The target was the ArsA HSP20-like domain-containing protein from Bacillaceae.

Target sequence: MENRKKTEQHELRKWLDLLCGESFTCELDEKTFRIDVFETDTHYIIEAEIPNCLKEQLTVLCETNAIIIQIHKEKALWKQRAVPLPFPLQHKQICAYFSDPTLEIHISKAENANNANRYAIIINERN

Starting minibinder sequence: MRARYATPDGKMILDLALGENNLTVILKYKGRSVRFVFSRYRAEDEEYVTYRFRRMAKILAEELGEDVKDIERIAQPLLEALLEFVRRYVQ

The two are predicted to dock like this:
């Protein structure tokens, strides 16, 4: 189904464009923290700008179709943001890196993993 | 609306597509590409645009295994073109 594959890629690109370009996203950035999504030939990269935080204050949760980024302050949830994705994460390799003030989440386009429906990602040092 | 800019040697390409609510930016060099979508409201912030463009250049350099400072230097005319495009067509 050649047309089906082209249509799915077009709708995926259209959905990602809406996620990044929607005016509501600008309000959420102000209430929580800025999120940007880059696309390369091999990965999607979610970049969160979280100044004045330690890596140990951050939690990245993977759900079926969303990445959840949480900031903890004094052992309590301070801020949270969900980044919905138009594809399931079950089979994608996902890595997270933090180098103040930037949290990066790299989602491989390849389908070569077998993840739980919900799990926390280990956040590594950048470099 | 669409625009294409190139470095003087023609080797690095910046493709822009301005829609109703967003600006799509694609930076291409040596067979690799990085795509980012700006909200029109964020595109008014030139510091933000500059920062995100430089992030795109860094990602591109890492994909190519090349020095980030070299790629940023090569890309500088395209950053200037992007900022001029934003001033002219987004504001």
């Amino acid at each position: 189904m050649e047309n089906r594959k082209k249509t799915e890629q077009h709708e995926l690109r259209k959905w990602l464009d809406l996620l990044c370009g929607e005016s509501f996203t600008c309000e959420l950035d102000e209430k929580t923290f800025r999120i940007d999504v880059f696309e390369t030939d091999t990965h999607y990269i979610i970049e969160a700008e979280i100044p004045n935080c330690l890596k140990e204050q951050l939690t990245v949760l993977c759900e079926t179709n969303a990445i959840i980024i949480q900031i903890h302050k004094e052992k309590a949830l301070w801020k949270q943001r969900a980044v919905p994705l138009p594809f399931p994460l079950q089979h994608k390799q996902i890595c997270a890196y933090f180098s103040d003030p930037t949290l990066e989440i790299h989602i491989s386009k390849a389908e070569n993993a077998n993840n739980a429906n919900r799990y926390a990602i280990i956040i590594n040092e950048r470099n | 609306m669409r625009a294409r800019y190139a470095t003087p040697d023609g080797k690095m390409i910046l493709d822009l597509a301005l829609g109703e609510n967003n600006l799509t930016v694609i930076l291409k060099y040596k067979g690799r590409s990085v795509r980012f979508v700006f909200s029109r409201y964020r595109a008014e912030d030139e510091e933000y645009v500059t920062y995100r463009f430089r992030r795109m250049a860094k990602i591109l350099a890492e994909e190519l295994g090349e020095d980030v400072k070299d790629i940023e230097r090569i890309a500088q005319p395209l950053l200037e073109a992007l900022l001029e495009f934003v001033r002219r067509y987004v504001q």

All structures and effects on binding described here were predicted by computer, and none was measured.

## Design 1: N22M+V37L+R55L

N22M+V37L+R55L ranked lower than the starting binder, which remained the template, the best design so far and the basis for the next. In the binder's second helix, Arg55 had rested on target Phe38 and formed salt bridges with target Glu47 and Glu104. Leucine kept only the Phe38 contact, and binder Tyr51 lost its hydrogen bond to target Glu49.

On the binder's strands, Met22 settled against target Asp17 and Cys20, while residue 37 moved from target Asp17 to Leu16. The lost salt bridges were a plausible cost, though the three effects could not be separated.

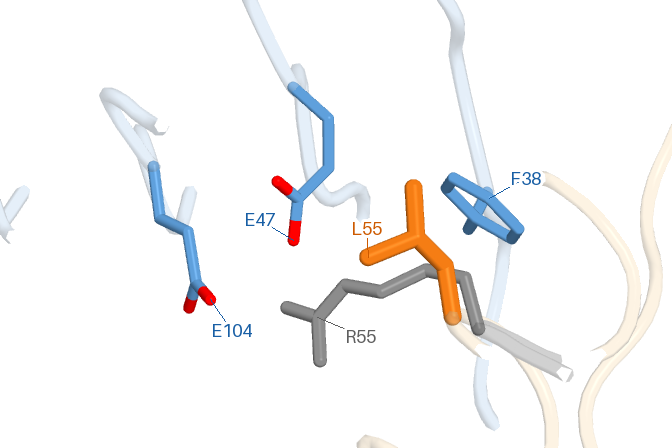
R55L with target Phe38, Glu47 and Glu104, showing the old side chain in gray, the new one in orange and the target's residues in blue. The close-ups each come from a single predicted structure, whose polar contacts are dashed; the text goes by what most predictions agree on, which may be fewer bonds.

## Design 2: F36I+R55H+M56R

F36I+R55H+M56R was a far poorer predicted binder, and no reliable model of its complex emerged. In the template, Phe36 on the binder's fourth strand and Arg55 and Met56 on its second helix all touched target Phe38. Changing them together, and putting a charge where methionine had offered a nonpolar surface, may have disrupted the packing around that ring.

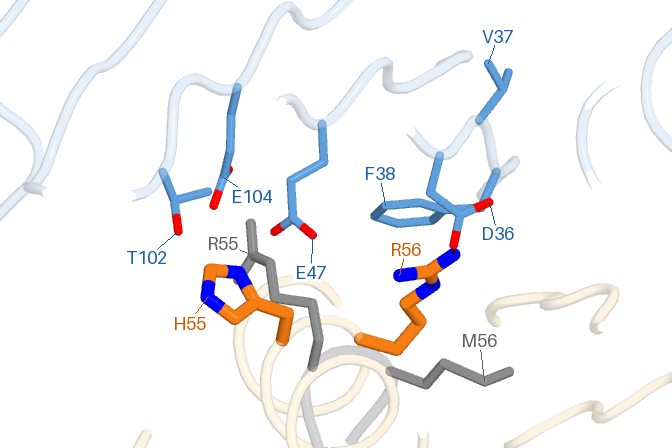
R55H and M56R with target residues including Phe38, Glu47 and Glu104.

## Design 3: R42E+R55H+E62S

The combination R42E+R55H+E62S was predicted to weaken binding severely. Each replaced residue had made salt bridges: Arg42, in the binder's first helix, with target Asp29, Arg55 with target Glu47 and Glu104, and Glu62 with target Arg126. The substitutions reversed the first charge and largely or wholly removed the others. Poorer charge matching was a likely cause, but the binder's placement was too uncertain to reveal new contacts.

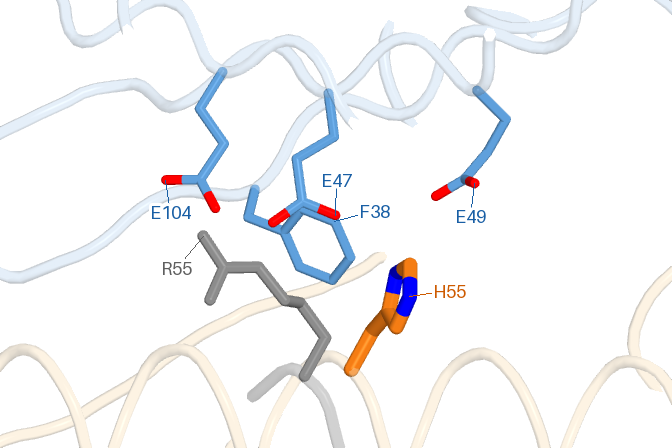
R55H with target Phe38, Glu47, Glu49 and Glu104.

## Design 4: M56L

M56L left predicted binding about the same and was not carried forward. Leucine lay against target Phe38 just as methionine had, suggesting that either nonpolar side chain suited this spot on the second helix. Added contacts from binder Val34 to target Thr40 and from binder Tyr41 to target Cys26 brought no clear benefit.

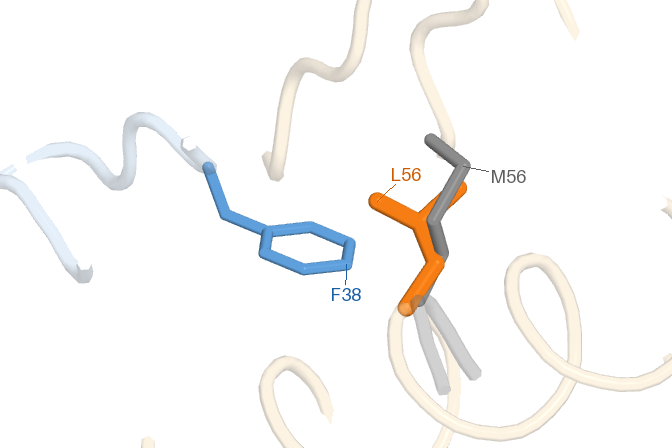
M56L with target Phe38.

## Design 5: N21W+R35E+R42Y

With N21W+R35E+R42Y, the design ranked lower than the template. Binder Arg35, on the fourth strand, had formed salt bridges with target Asp17 and Glu39. Glutamate preserved the backbone hydrogen bond to Glu39 and paired with target Arg13, but it also put a negative charge beside Glu39, possibly an unfavorable trade.

Binder Tyr42 replaced the salt bridge to target Asp29 with a hydrogen bond and leaned on target Cys26. Trp21, in a binder loop, only grazed target Cys20.

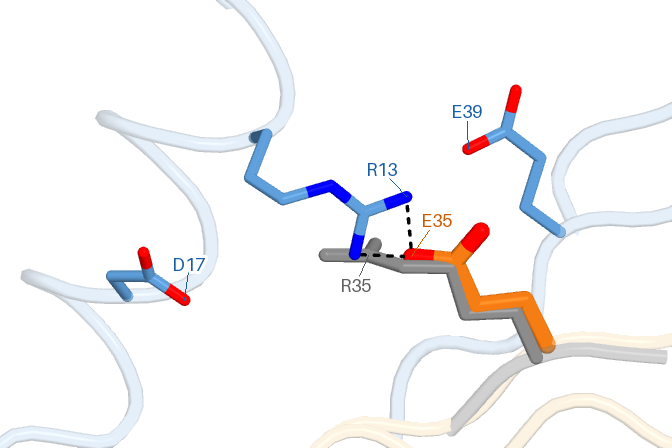
R35E with target Arg13, Asp17 and Glu39.

## Design 6: Y41L+R42N+R55D

Y41L+R42N+R55D was predicted to impair binding greatly. Binder Asp55 still touched target Phe38, but arginine's salt bridges gave way to a negative charge near target Glu47. The first helix also lost its hold: Leu41 gave up tyrosine's contact with target Ser23, and Asn42 merely brushed target Cys26, with no bridge to Asp29. Repulsion and lost contacts probably both contributed.

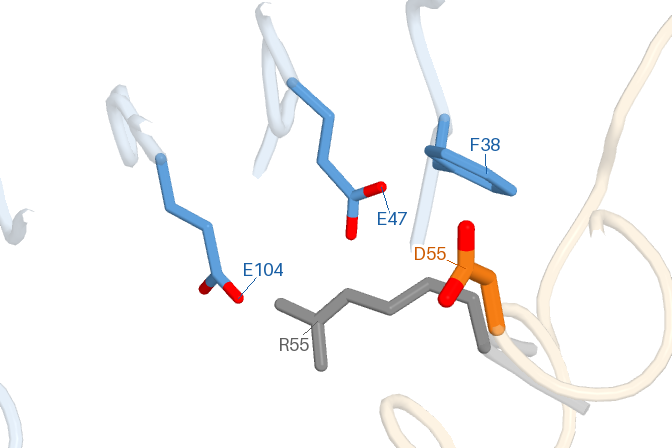
R55D with target Phe38, Glu47 and Glu104.

## Design 7: F36H

F36H was a better predicted binder and became the new template. On the fourth strand, phenylalanine had lain across target Asp36, Val37 and Phe38. Histidine stayed against Asp36 and Phe38 and formed a hydrogen bond to the backbone of Val37.

A flat ring with polar nitrogens can both pack and satisfy an exposed backbone group, which may explain the gain. New contacts also appeared from binder Tyr41 to target Cys26 and from binder Arg52 to target Phe38.

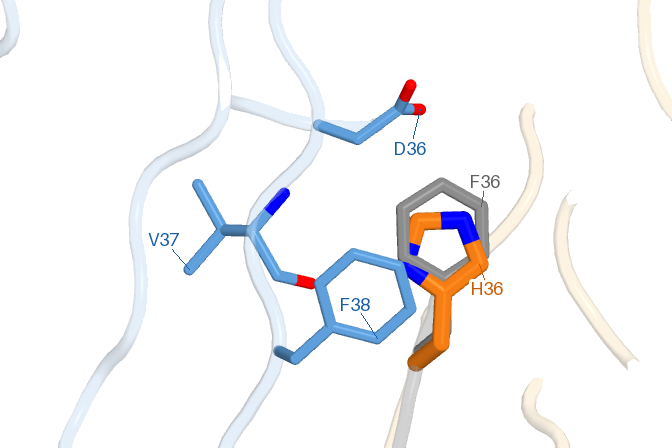
F36H with target Asp36, Val37 and Phe38.

## Design 8: R55N

On its own, R55N ranked far lower than the new template. Asparagine retained contact with target Phe38 and hydrogen-bonded to Glu47, but it could not replace the salt bridges to Glu47 and Glu104. A new bridge from binder Lys58 to target Glu104 did not make up the difference. Because position 55 changed alone, this was good evidence that the acidic patch favored arginine's reach and positive charge.

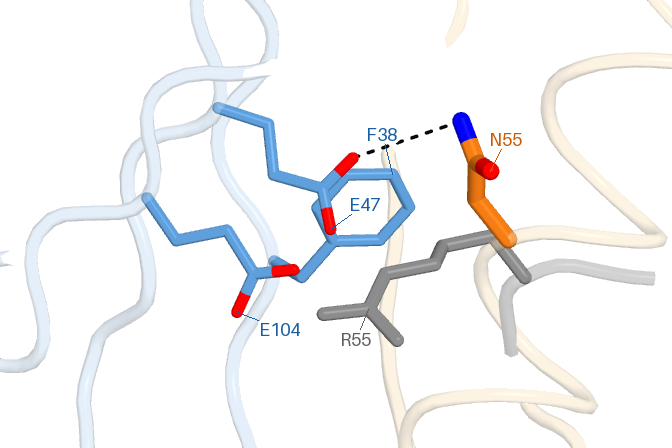
R55N with target Phe38, Glu47 and Glu104.

## Design 9: I59Y

I59Y was predicted to strengthen binding, and it joined F36H in the template. From the second helix, isoleucine had reached target Phe38 and Ile45. Tyrosine kept both contacts, extended to target Glu47, Glu104 and His106, and hydrogen-bonded to the two glutamates.

An aromatic ring with a hydroxyl tip seemed well matched to a nonpolar patch with an acidic border. Among other shifts, binder Tyr51 gained a hydrogen bond to target Thr102, while binder Ser33 lost its side-chain bond to target Asp41.

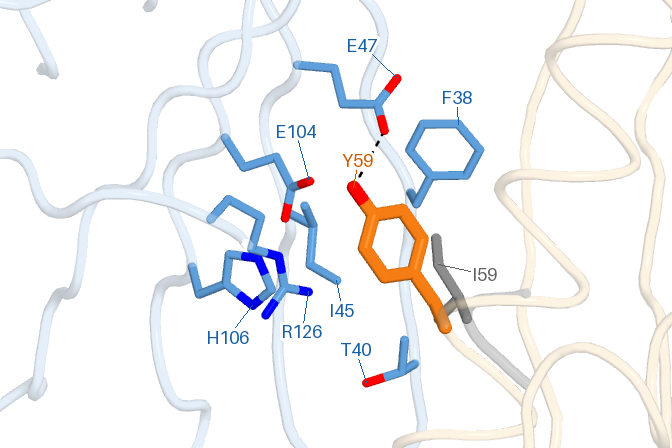
I59Y with target residues including Phe38, Ile45, Glu47, Glu104 and His106.

## Design 10: N22D+R35E+Y59Q

N22D+R35E+Y59Q made a much poorer predicted binder, one that could not be positioned on the target with confidence. In the template, binder Asn22 had touched target Gly21, Arg35 had paired with target Asp17, and Tyr59 had covered the patch around target Ile45. Adding acidic groups near the helix carrying Asp17 could have hurt, as could removing the aromatic ring, but their shares remained unknown.

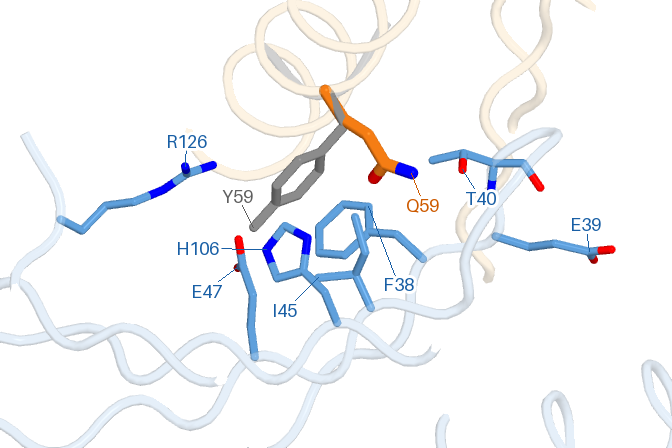
Y59Q laid onto the earlier design's pose, with target residues including Phe38, Ile45, Glu47 and His106.

## Design 11: R32Y+V34N+V37T

Three substitutions on the fourth strand, R32Y+V34N+V37T, were predicted to weaken binding sharply. Binder Tyr32 hardly reached target Asp41, where arginine had rested, and Asn34 kept valine's contact with target Thr40 but not with Phe38. Thr37 added a hydrogen bond to target Asp17, while binder Arg35 lost its salt bridge to that residue. Binder Tyr59 also lost its hydrogen bond to target Glu104.

Making both valines polar may have cost more in packing and charge pairing than it returned in hydrogen bonding.

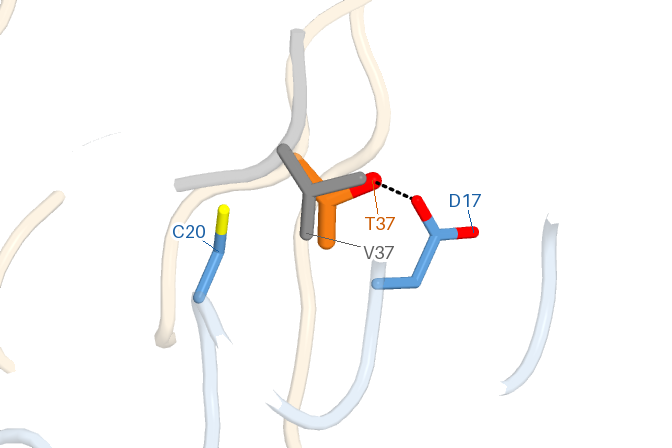
V37T with target Asp17 and Cys20.

## Design 12: Y41E

Y41E ranked about level with the template, which was kept. In the first helix, tyrosine had sat against target Cys26, whereas glutamate only skimmed it. The hydrogen bond from binder Tyr59 to target Glu104 disappeared as well, so neither interaction appeared essential.

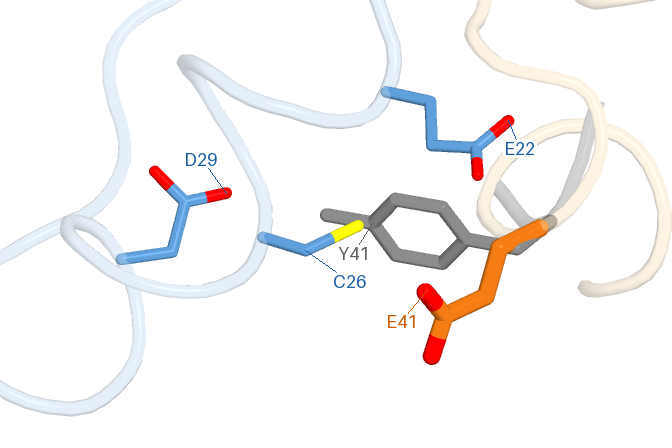
Y41E with target Glu22, Cys26 and Asp29.

## Design 13: S33N

Predicted binding was essentially unchanged by S33N, and the template kept its serine. This fourth-strand residue hydrogen-bonded to target Asp41 through its backbone, which asparagine did too, probably explaining the tolerance. Binder Tyr59 again lost its bond to target Glu104 without evident cost.

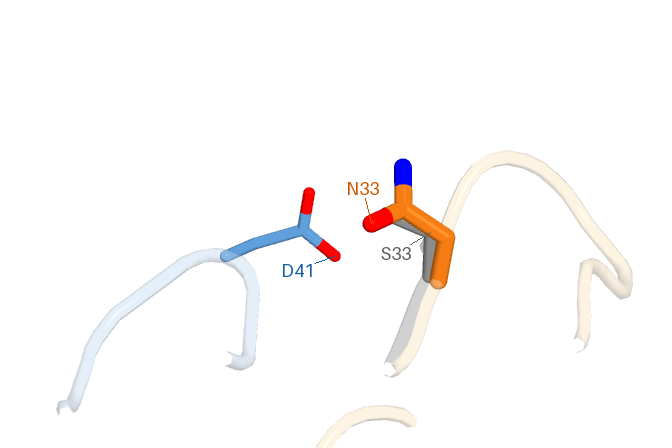
S33N with target Asp41.

## Design 14: H36F+F38R+R52I

H36F+F38R+R52I was predicted to improve binding and became the template. The binder's own Phe38, on the fourth strand, had made no consistent contact with the target. Arginine there formed salt bridges with target Asp29 and Asp36 and a hydrogen bond to the backbone of target Ile35.

In the second helix, Ile52 gave up arginine's bridges to target Asp36, Glu47 and Glu49 and nestled against target Asp36 and Phe38. Binder Arg42 also lost a bridge to Asp36. Position 36 returned to phenylalanine, keeping its packing but losing the bond to target Val37.

One reading was that Arg38 took over the pairing with target Asp36 while isoleucine added nonpolar packing. No substitution could be credited alone, and the reversal of F36H need not have helped.

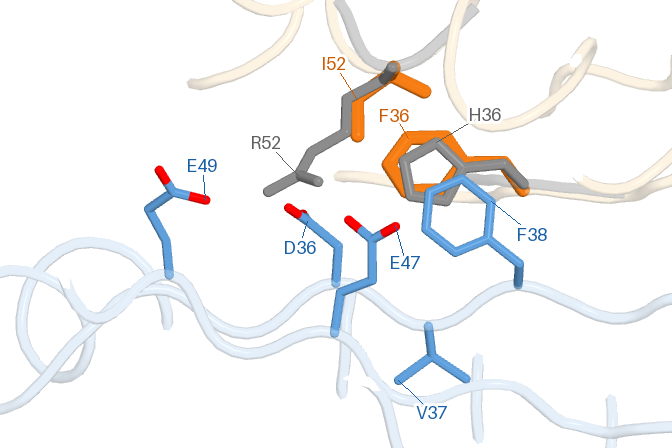
R52I and H36F with target Asp36, Val37, Phe38, Glu47 and Glu49.

## Design 15: R42Q

R42Q was a comparable predicted binder to the template and was not retained. Glutamine stayed against target Cys26 and turned the salt bridge with target Asp29 into a hydrogen bond. It also removed a positive charge near target Arg34. These effects may have canceled, or binder Arg38 may already have given Asp29 the partner it needed.

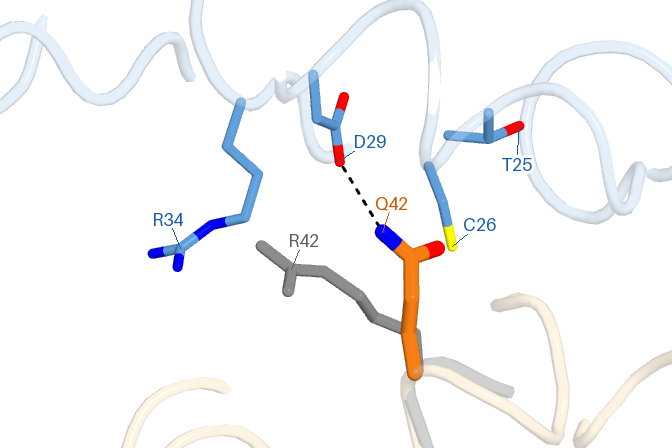
R42Q with target Thr25, Cys26, Asp29 and Arg34.

## Design 16: S33G

S33G made no appreciable difference to the ranking, so the template stood. Even without a side chain, binder Gly33 maintained the backbone hydrogen bond to target Asp41. Together with S33N, this suggested that the position contributed mainly through its backbone.

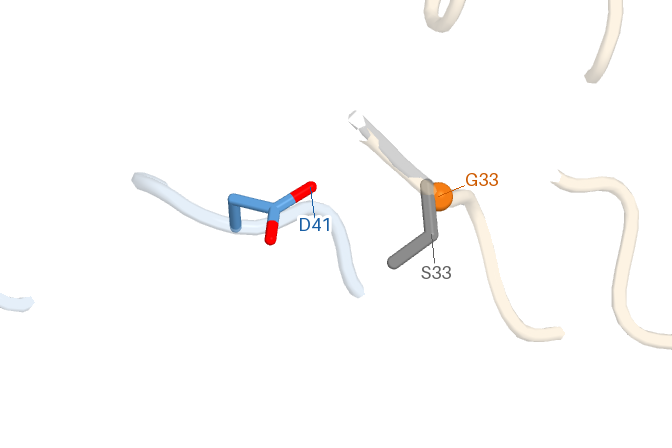
S33G with target Asp41.

## Design 17: I52H+R55H+Y59W

I52H+R55H+Y59W, all in the second helix, was predicted to impair binding. Binder His52 exchanged packing against target Asp36 and Phe38 for a hydrogen bond to Asp36. His55 hydrogen-bonded to target Glu47 but lacked arginine's salt bridges, and Trp59 covered the same residues as tyrosine without bonding to target Glu104.

Elsewhere, binder Arg38 lost its bridges to target Asp29 and Asp36, although binder Lys58 gained one to target Glu47. The net loss of charge pairing offered a plausible explanation.

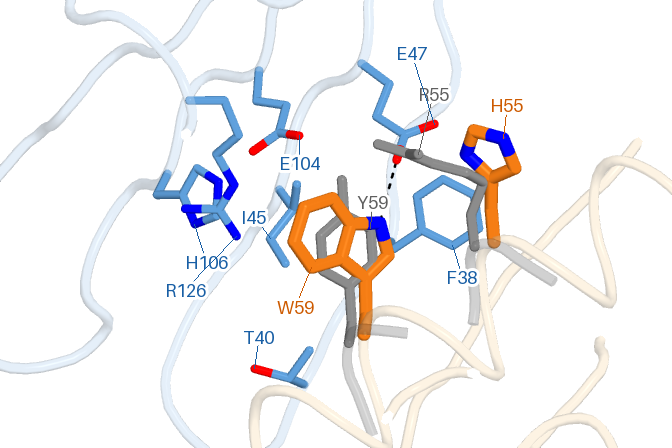
Y59W and R55H with target residues including Phe38, Ile45, Glu47, Glu104 and His106.

## What the predictions favored

Design 14 was the best of the series and ranked far higher than the start. It carried F38R+R52I+I59Y, with position 36 back at its original phenylalanine.

Final sequence: MRARYATPDGKMILDLALGENNLTVILKYKGRSVRFVRSRYRAEDEEYVTYIFRRMAKYLAEELGEDVKDIERIAQPLLEALLEFVRRYVQ

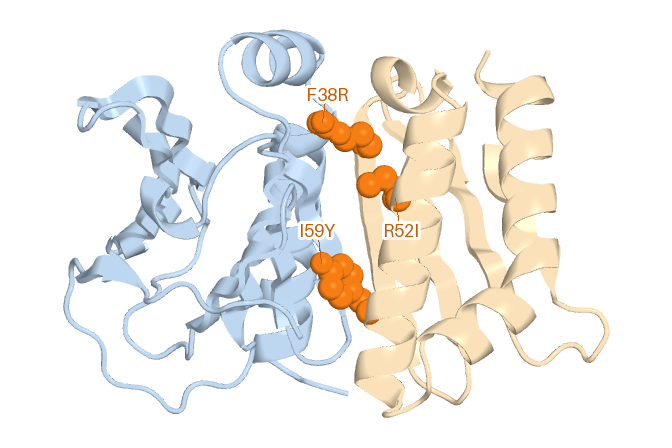
The whole final complex, with the target in pale blue, the binder in pale orange and the side chains that differ from the start as orange spheres.

The predictions favored a binder that surrounded target Phe38 with nonpolar surface and met the nearby acidic residues with long, positive side chains. Binder Val34, Phe36, Ile52 and Met56 supplied the packing, with histidine also suitable at 36 and leucine at 56 in earlier templates. The clearest individual preferences were arginine at 55, facing target Glu47 and Glu104, and tyrosine at 59, spanning the nonpolar patch and its acidic border.

Along the fourth strand, the favored design combined backbone hydrogen bonds to target Glu39 and Asp41 with two arginines: Arg35 facing target Asp17, and Arg38 facing target Asp29 and Asp36. Support for those arginines came only from combined substitutions. Binder positions 33, 41 and 42 tolerated the single changes tried.

The predictions argued most clearly against replacing binder Arg55. Less directly, they disfavored an acidic residue at 35, a charge at 56, polar replacements for the valines at 34 and 37, and trading the ring at 59 for glutamine.